The target is the HTH-type transcriptional repressor KstR2 C-terminal domain-containing protein from Thermobifida.

Target sequence: MPDRIGDNVEEHLHEVAVDVVVRTLVEPEEVAEHDRRRYRALFHALIEHGQRTGVFASRVSGDLVADFYLGSVRSLGVWCRPEAEDAPASIGQHYARRLLEGLRADAVGAR

Starting antibody Fv, with VH and VL each numbered sequentially: VH: QVQLQESGPGLVAPSQSLSITCTVSGFSLTSNVVNWVRQPPGKGLEWLGMININGQTNYNSALKSRLSISKDNSKSQVFLKMNSLHTDDTARYYCARLISSSFDYWGQGTTVTVSS VL: DIVLTQSPASLSASVGETVTITCRASGNIHDFLAWYQQKQGKSPQLLVYYASNLADGVPSRFSGSGSGTQYSLKINSLQPDDFGSYYCQHGFTLPYTFGGGTKLEIK

All structures and binding changes described here are computed predictions, not measurements.

## Mutant 1: CDR-H2 and CDR-L1

When VH p.Met50Tyr/p.Asn58Thr and VL p.His30Trp are introduced, the predicted complex is weaker. Two of the changes install large aromatic side chains, and the third a short polar one. Neither this mutant nor the starting design settles into a reliable pose, so contacts cannot explain the loss. The starting design remains the running best.

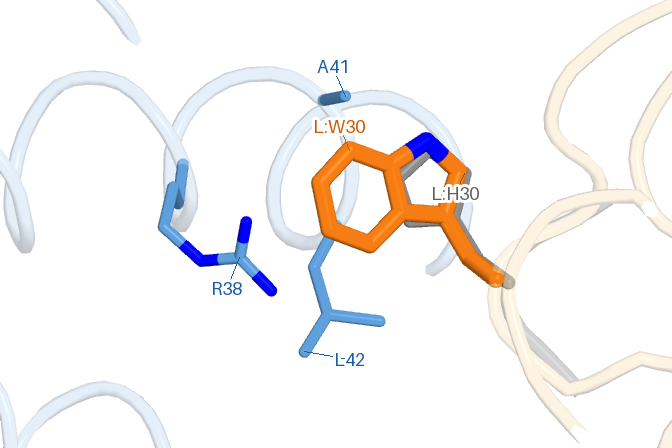
VL p.His30Trp near target Arg38, Ala41 and Leu42, with the old side chain gray, the new one orange and target residues blue. In every panel, a dashed line is a polar contact in that particular model; the text follows the consensus of the predictions, so the two can differ.

## Mutant 2: CDR-H1 and CDR-L3

If the binder is given VH p.Ser31Tyr/p.Asn32Glu and VL p.Phe92Leu, it is expected to bind worse. CDR-H1 gains a ring and a negative charge while CDR-L3 loses a ring, but the placement on the target stays uncertain, and the changes are dropped.

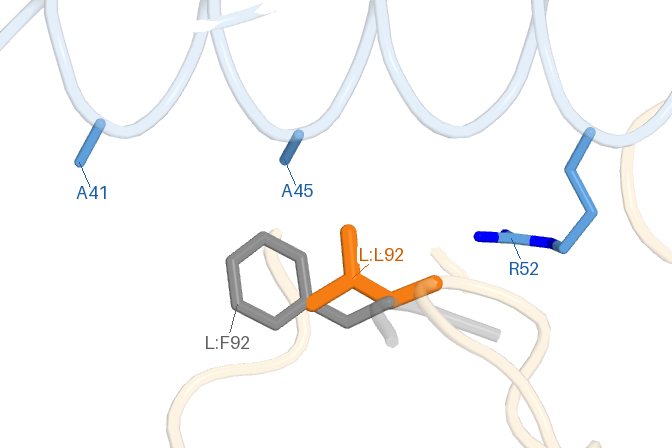
VL p.Phe92Leu with target Ala41, Ala45 and Arg52.

## Mutant 3: CDR-H1 and CDR-L3 again

The predicted effect of VH p.Ser31Ala/p.Val33Phe and VL p.Phe92Tyr, judged against the running best, is a reduction in binding. Here VL position 92 keeps its ring and gains a hydroxyl, while VH position 33 grows considerably. No dependable pose emerges to show which matters.

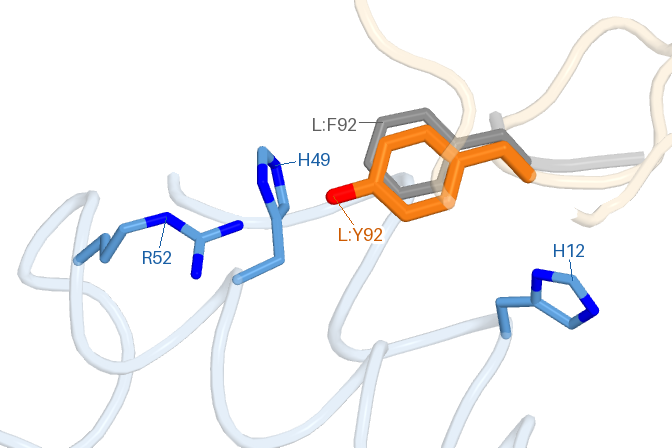
VL p.Phe92Tyr with target His12, His49 and Arg52, the old binder laid onto the new pose.

## Mutant 4: Hydrophobic side chains

With VH p.Asn32Ile/p.Asn54Leu and VL p.Leu94Met introduced, the modelled complex is weaker. Replacing two amides with aliphatic groups adds hydrophobic surface, which generally helps only where it meets a complementary patch. The pose remains unresolved, and nothing is retained.

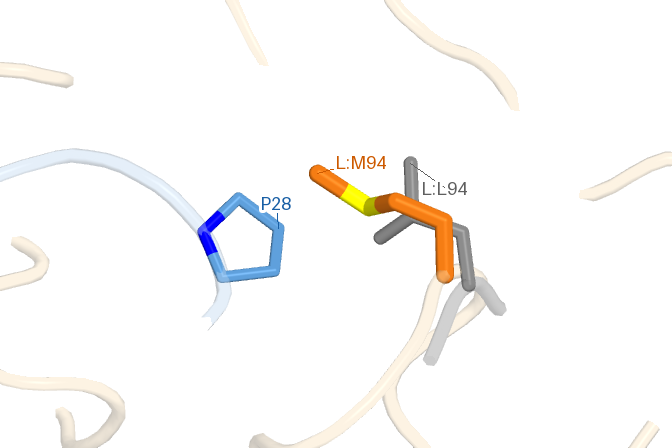
VL p.Leu94Met with target Pro28, the old binder laid onto the new pose.

## Mutant 5: VH positions 32 and 33

Given VH p.Asn32Gln/p.Val33Ser, the binder is predicted to bind worse. These CDR-H1 changes lengthen an amide and exchange a branched hydrophobic group for a hydroxyl. Again there are no trustworthy contacts to interpret, and the starting design stands.

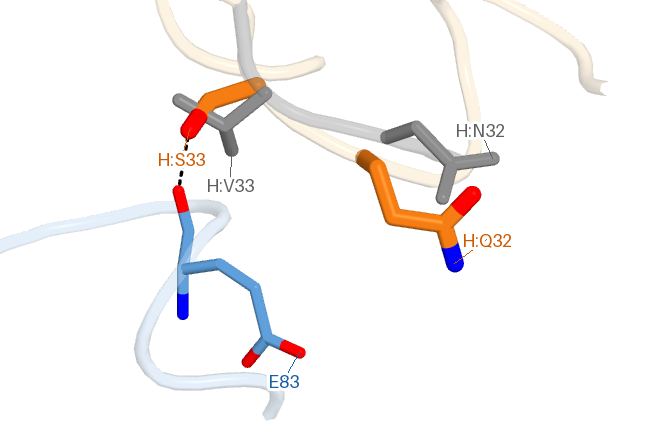
VH p.Asn32Gln/p.Val33Ser with target Glu83, the old binder laid onto the new pose.

## Mutant 6: The end of CDR-H3

The computed effect of VH p.Tyr105Lys on binding is an improvement. The Fv now takes a definable position on the target, yet Lys105 itself makes no persistent contact with it. The benefit is presumably indirect, perhaps through the conformation of CDR-H3. This mutant becomes the running best.

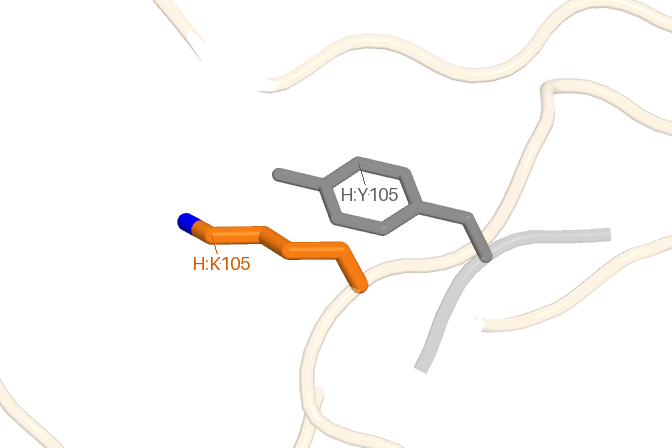
VH p.Tyr105Lys, with no target residue close enough to be drawn.

## Mutant 7: VL position 96

When VL p.Tyr96Gln is introduced, the predicted complex is far weaker. In the running best, Tyr96 of CDR-L3 only grazes target His49, but with glutamine the whole pose becomes uncertain. So light a contact hardly explains the loss. The ring may also support the neighboring loops, as this residue commonly lies where VH meets VL. Tyr96 is kept.

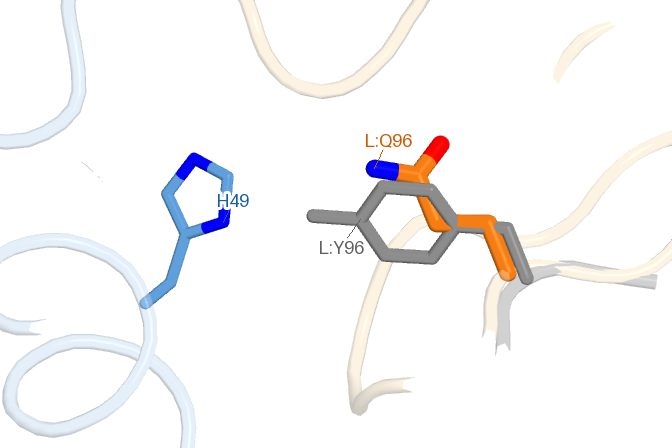
VL p.Tyr96Gln with target His49, the mutant laid onto the earlier design's pose.

## Mutant 8: VL positions 30 and 32

If the binder is given VL p.His30Thr/p.Phe32Leu, it is expected to bind far better. In CDR-L1, His30 rests against target Ala41, whereas Thr30 reaches both Ala41 and Leu42. Phe32 contacts target His12, Leu42 and Leu46, while Leu32 retains only Leu42. A backbone hydrogen bond from VH Ser100 to target Asp7 also disappears.

The gain thus comes despite lost contacts, which suggests that smaller side chains let the loop sit more comfortably against this hydrophobic helical surface. Neither change is tested alone, and both are carried forward.

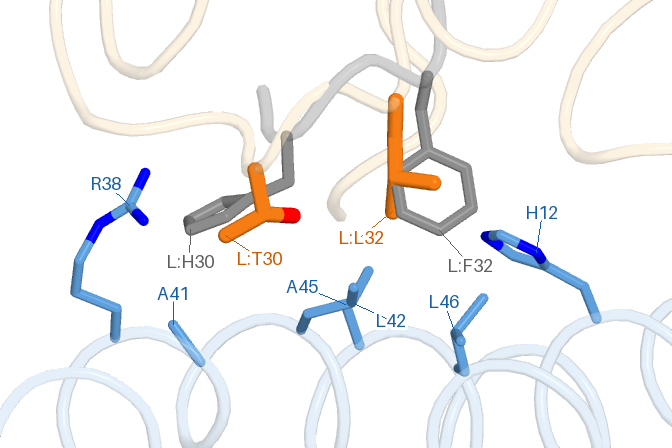
VL p.His30Thr/p.Phe32Leu with target His12, Ala41, Leu42 and Leu46.

## Mutant 9: CDR-H3 and CDR-L3

The predicted effect of VH p.Ser100Arg/p.Ser101Val and VL p.Thr93Ser is an improvement in binding. VH Ser100 hydrogen-bonds to target Asn8, and Arg100 lies against that residue instead. VH Ser101 scarcely reaches target His49, whereas Val101 packs against it. VL position 93 only brushes target Arg52, before and after.

Valine's methyl groups offer the histidine ring a better packing surface, a plausible source of the gain, although the three changes cannot be separated. Together they define the new running best.

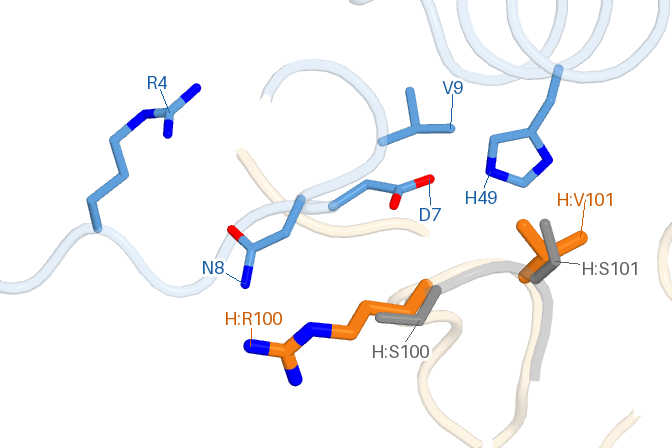
VH p.Ser100Arg/p.Ser101Val with target Asp7, Asn8, Val9 and His49.

## Mutant 10: CDR-H2 and CDR-H3

When VH p.Ile53Leu/p.Asn54Phe/p.Leu98Phe is introduced, the modelled complex is far weaker. In the running best, VH Ile53 forms a backbone-to-backbone hydrogen bond with target Thr53 and lies against Gly54. VH Asn54 skims the same glycine, and VH Leu98 meets target His49. The mutant has no reliable pose. Backbone pairing demands a close approach, which altered branching and added rings may obstruct. All three changes are discarded.

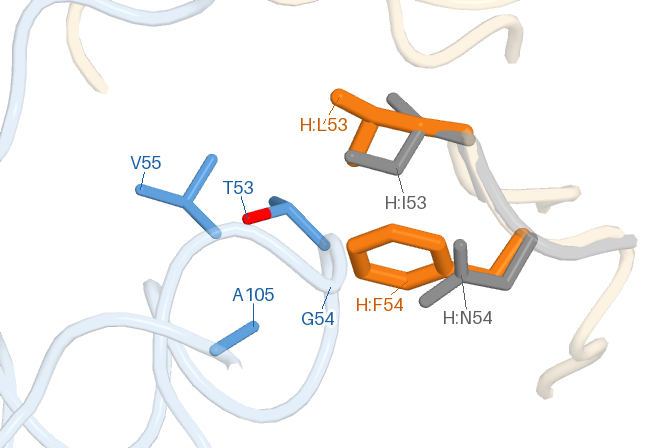
VH p.Ile53Leu/p.Asn54Phe with target Thr53, Gly54 and Val55, the mutant laid onto the earlier design's pose.

## Mutant 11: VH position 98

Given VH p.Leu98Phe alone, the binder is predicted to bind worse. Phe98 still contacts target His49, but VL Tyr96 loses the hydrogen bond it makes to His49 in the running best and bonds to target Arg52 instead. The larger ring seems to disturb the arrangement around the histidine, so Leu98 stays. Because this loss is smaller than that of mutant 10, the CDR-H2 changes probably contribute there.

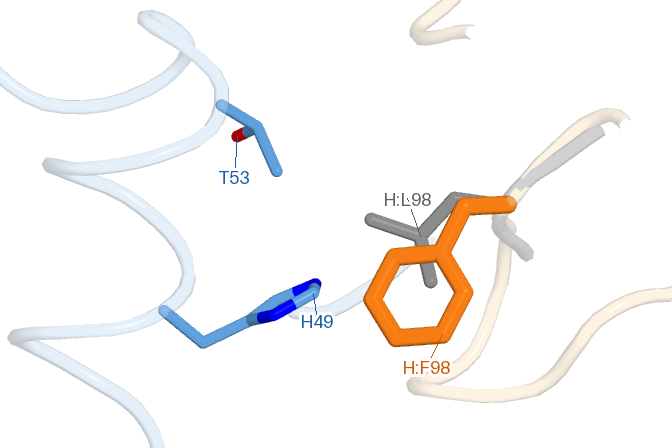
VH p.Leu98Phe with target His49 and Thr53.

## Mutant 12: CDR-H1, CDR-H3 and CDR-L1

The computed effect of VH p.Phe27Asp/p.Arg100Tyr and VL p.Asn28Ser on binding is a large reduction. VH Tyr100 reaches much further than arginine, packing against target Asn8, Val9, His12 and Leu46, with a hydrogen bond to His12 and a backbone hydrogen bond to His49. VL Tyr50 also gains a bond to His12.

However, the pose shifts. VL Leu32 loses target Leu46, which it reaches in the running best, and VL Tyr96 loses its bond to His49. The faint contacts of VH position 27 with target Ile5 and VL position 28 with target Ala41 also vanish. Tyr100 may displace its neighbors, or removing Phe27 may destabilize CDR-H1. The added contacts do not compensate, and the mutant is set aside.

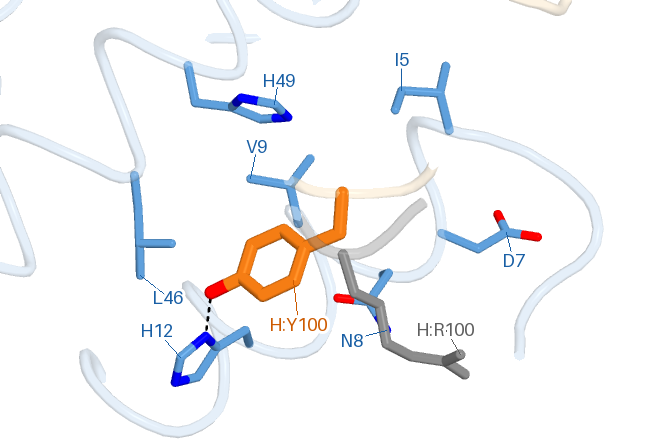
VH p.Arg100Tyr with target Asn8, Val9, His12, Leu46 and His49.

## Mutant 13: VL position 50

With VL p.Tyr50Leu introduced, the predicted complex is weaker. Both side chains at this CDR-L2 position lie against target His12, so the contact survives. A flat aromatic ring probably complements the imidazole better than branched leucine does, and Tyr50 is retained.

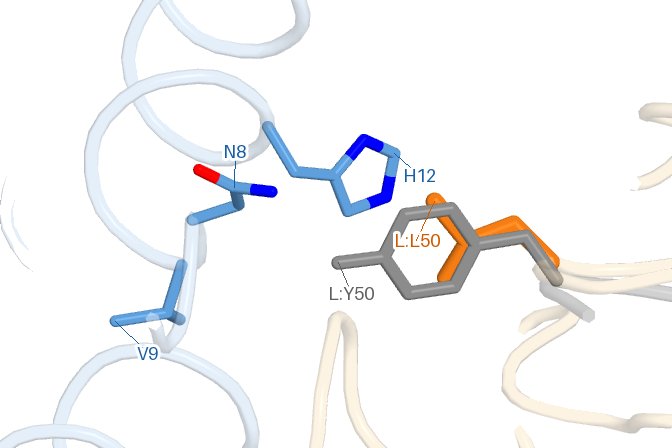
VL p.Tyr50Leu with target Asn8, Val9 and His12.

## Mutant 14: CDR-H2, CDR-H3 and CDR-L3

If the binder is given VH p.Asn58Arg/p.Arg97Lys and VL p.Phe92Leu, it is expected to bind worse. VL Phe92 covers target Ala41 and Ala45, whereas Leu92 only grazes Ala45 and Arg52. VH position 58 stays at the fringe of target Arg52, now with a like charge, and VH position 97 loses its marginal contact with target Ile5. Alanines leave a shallow surface that a broad ring can cover, so lost packing is a plausible cause, though not an isolated one. The running best is unchanged.

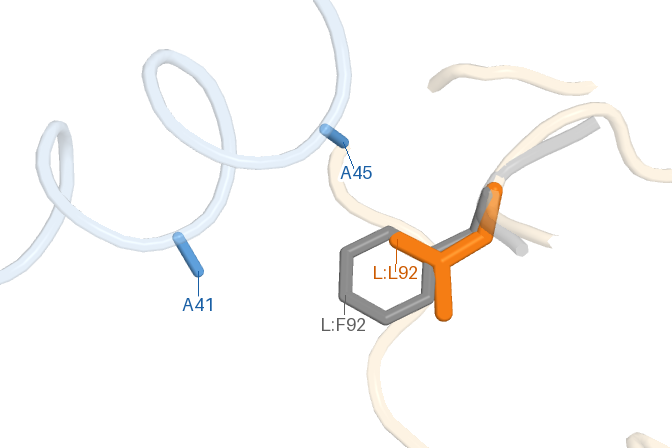
VL p.Phe92Leu with target Ala41 and Ala45.

## Mutant 15: CDR-H3 and CDR-L1

The predicted effect of VH p.Ile99Ser/p.Arg100Pro and VL p.Thr30Asn is a large reduction in binding. Beforehand, VH Ile99 sits on target Gly6, VH Arg100 on Asn8, and VL Thr30 on Ala41 and Leu42. Afterwards no pose is dependable. Serine and asparagine offer less hydrophobic surface, and proline constrains the backbone, so any of the three could be responsible. None is kept.

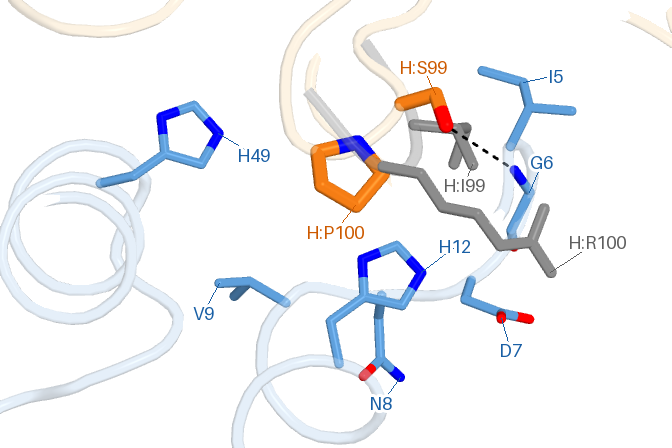
VH p.Ile99Ser/p.Arg100Pro with target Ile5, Gly6, Asp7 and Asn8.

## The resulting design

The best design overall is mutant 9, carrying VH p.Ser100Arg/p.Ser101Val/p.Tyr105Lys and VL p.His30Thr/p.Phe32Leu/p.Thr93Ser. It is predicted to bind far better than the starting design, with a confidently modelled interface.

Final sequence: VH: QVQLQESGPGLVAPSQSLSITCTVSGFSLTSNVVNWVRQPPGKGLEWLGMININGQTNYNSALKSRLSISKDNSKSQVFLKMNSLHTDDTARYYCARLIRVSFDKWGQGTTVTVSS VL: DIVLTQSPASLSASVGETVTITCRASGNITDLLAWYQQKQGKSPQLLVYYASNLADGVPSRFSGSGSGTQYSLKINSLQPDDFGSYYCQHGFSLPYTFGGGTKLEIK

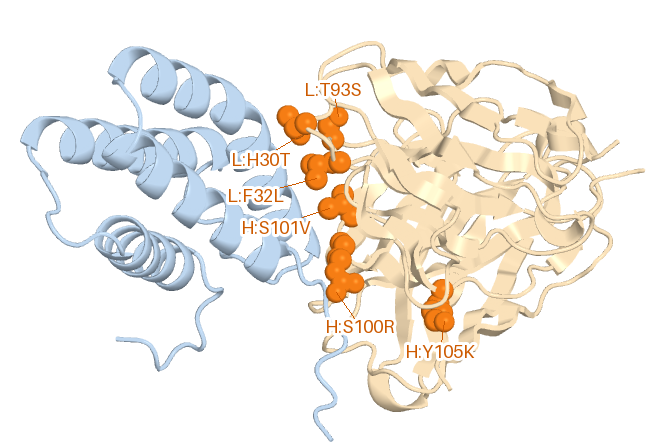
The final complex, with the target pale blue, the binder pale orange and the side chains that differ from the start as orange spheres.

## What the target asks of a binder

On the helical patch formed by target Ala41, Leu42, Ala45 and Leu46, the predictions favor compact Thr30 and Leu32 in VL, alongside the ring of VL Phe92. Target His12 prefers aromatic tyrosine to leucine at VL position 50. Target His49 is best served by moderately sized aliphatic side chains, VH Leu98 and Val101, together with a hydrogen bond from VL Tyr96.

Two target loops flank this center. At one, target Ile5, Gly6 and Asn8 meet VH Asn32, Ile99 and Arg100, respectively. At the other, VH Ile53 pairs its backbone with target Thr53 and covers Gly54, while VH Val33 and Asn52 lie against Thr53. VH Asn52 also hydrogen-bonds to the backbone of the adjacent target Arg52, a residue that VH Met50 and VL Leu94 pack against. Away from the contacts, lysine is favored over tyrosine at VH position 105.

The clearest things to avoid, each tested singly, are glutamine at VL 96, leucine at VL 50 and phenylalanine at VH 98. Evidence from combined changes also cautions against added bulk beside target Gly54, serine and proline at VH 99 and 100, and extra contacts that come with a shifted pose.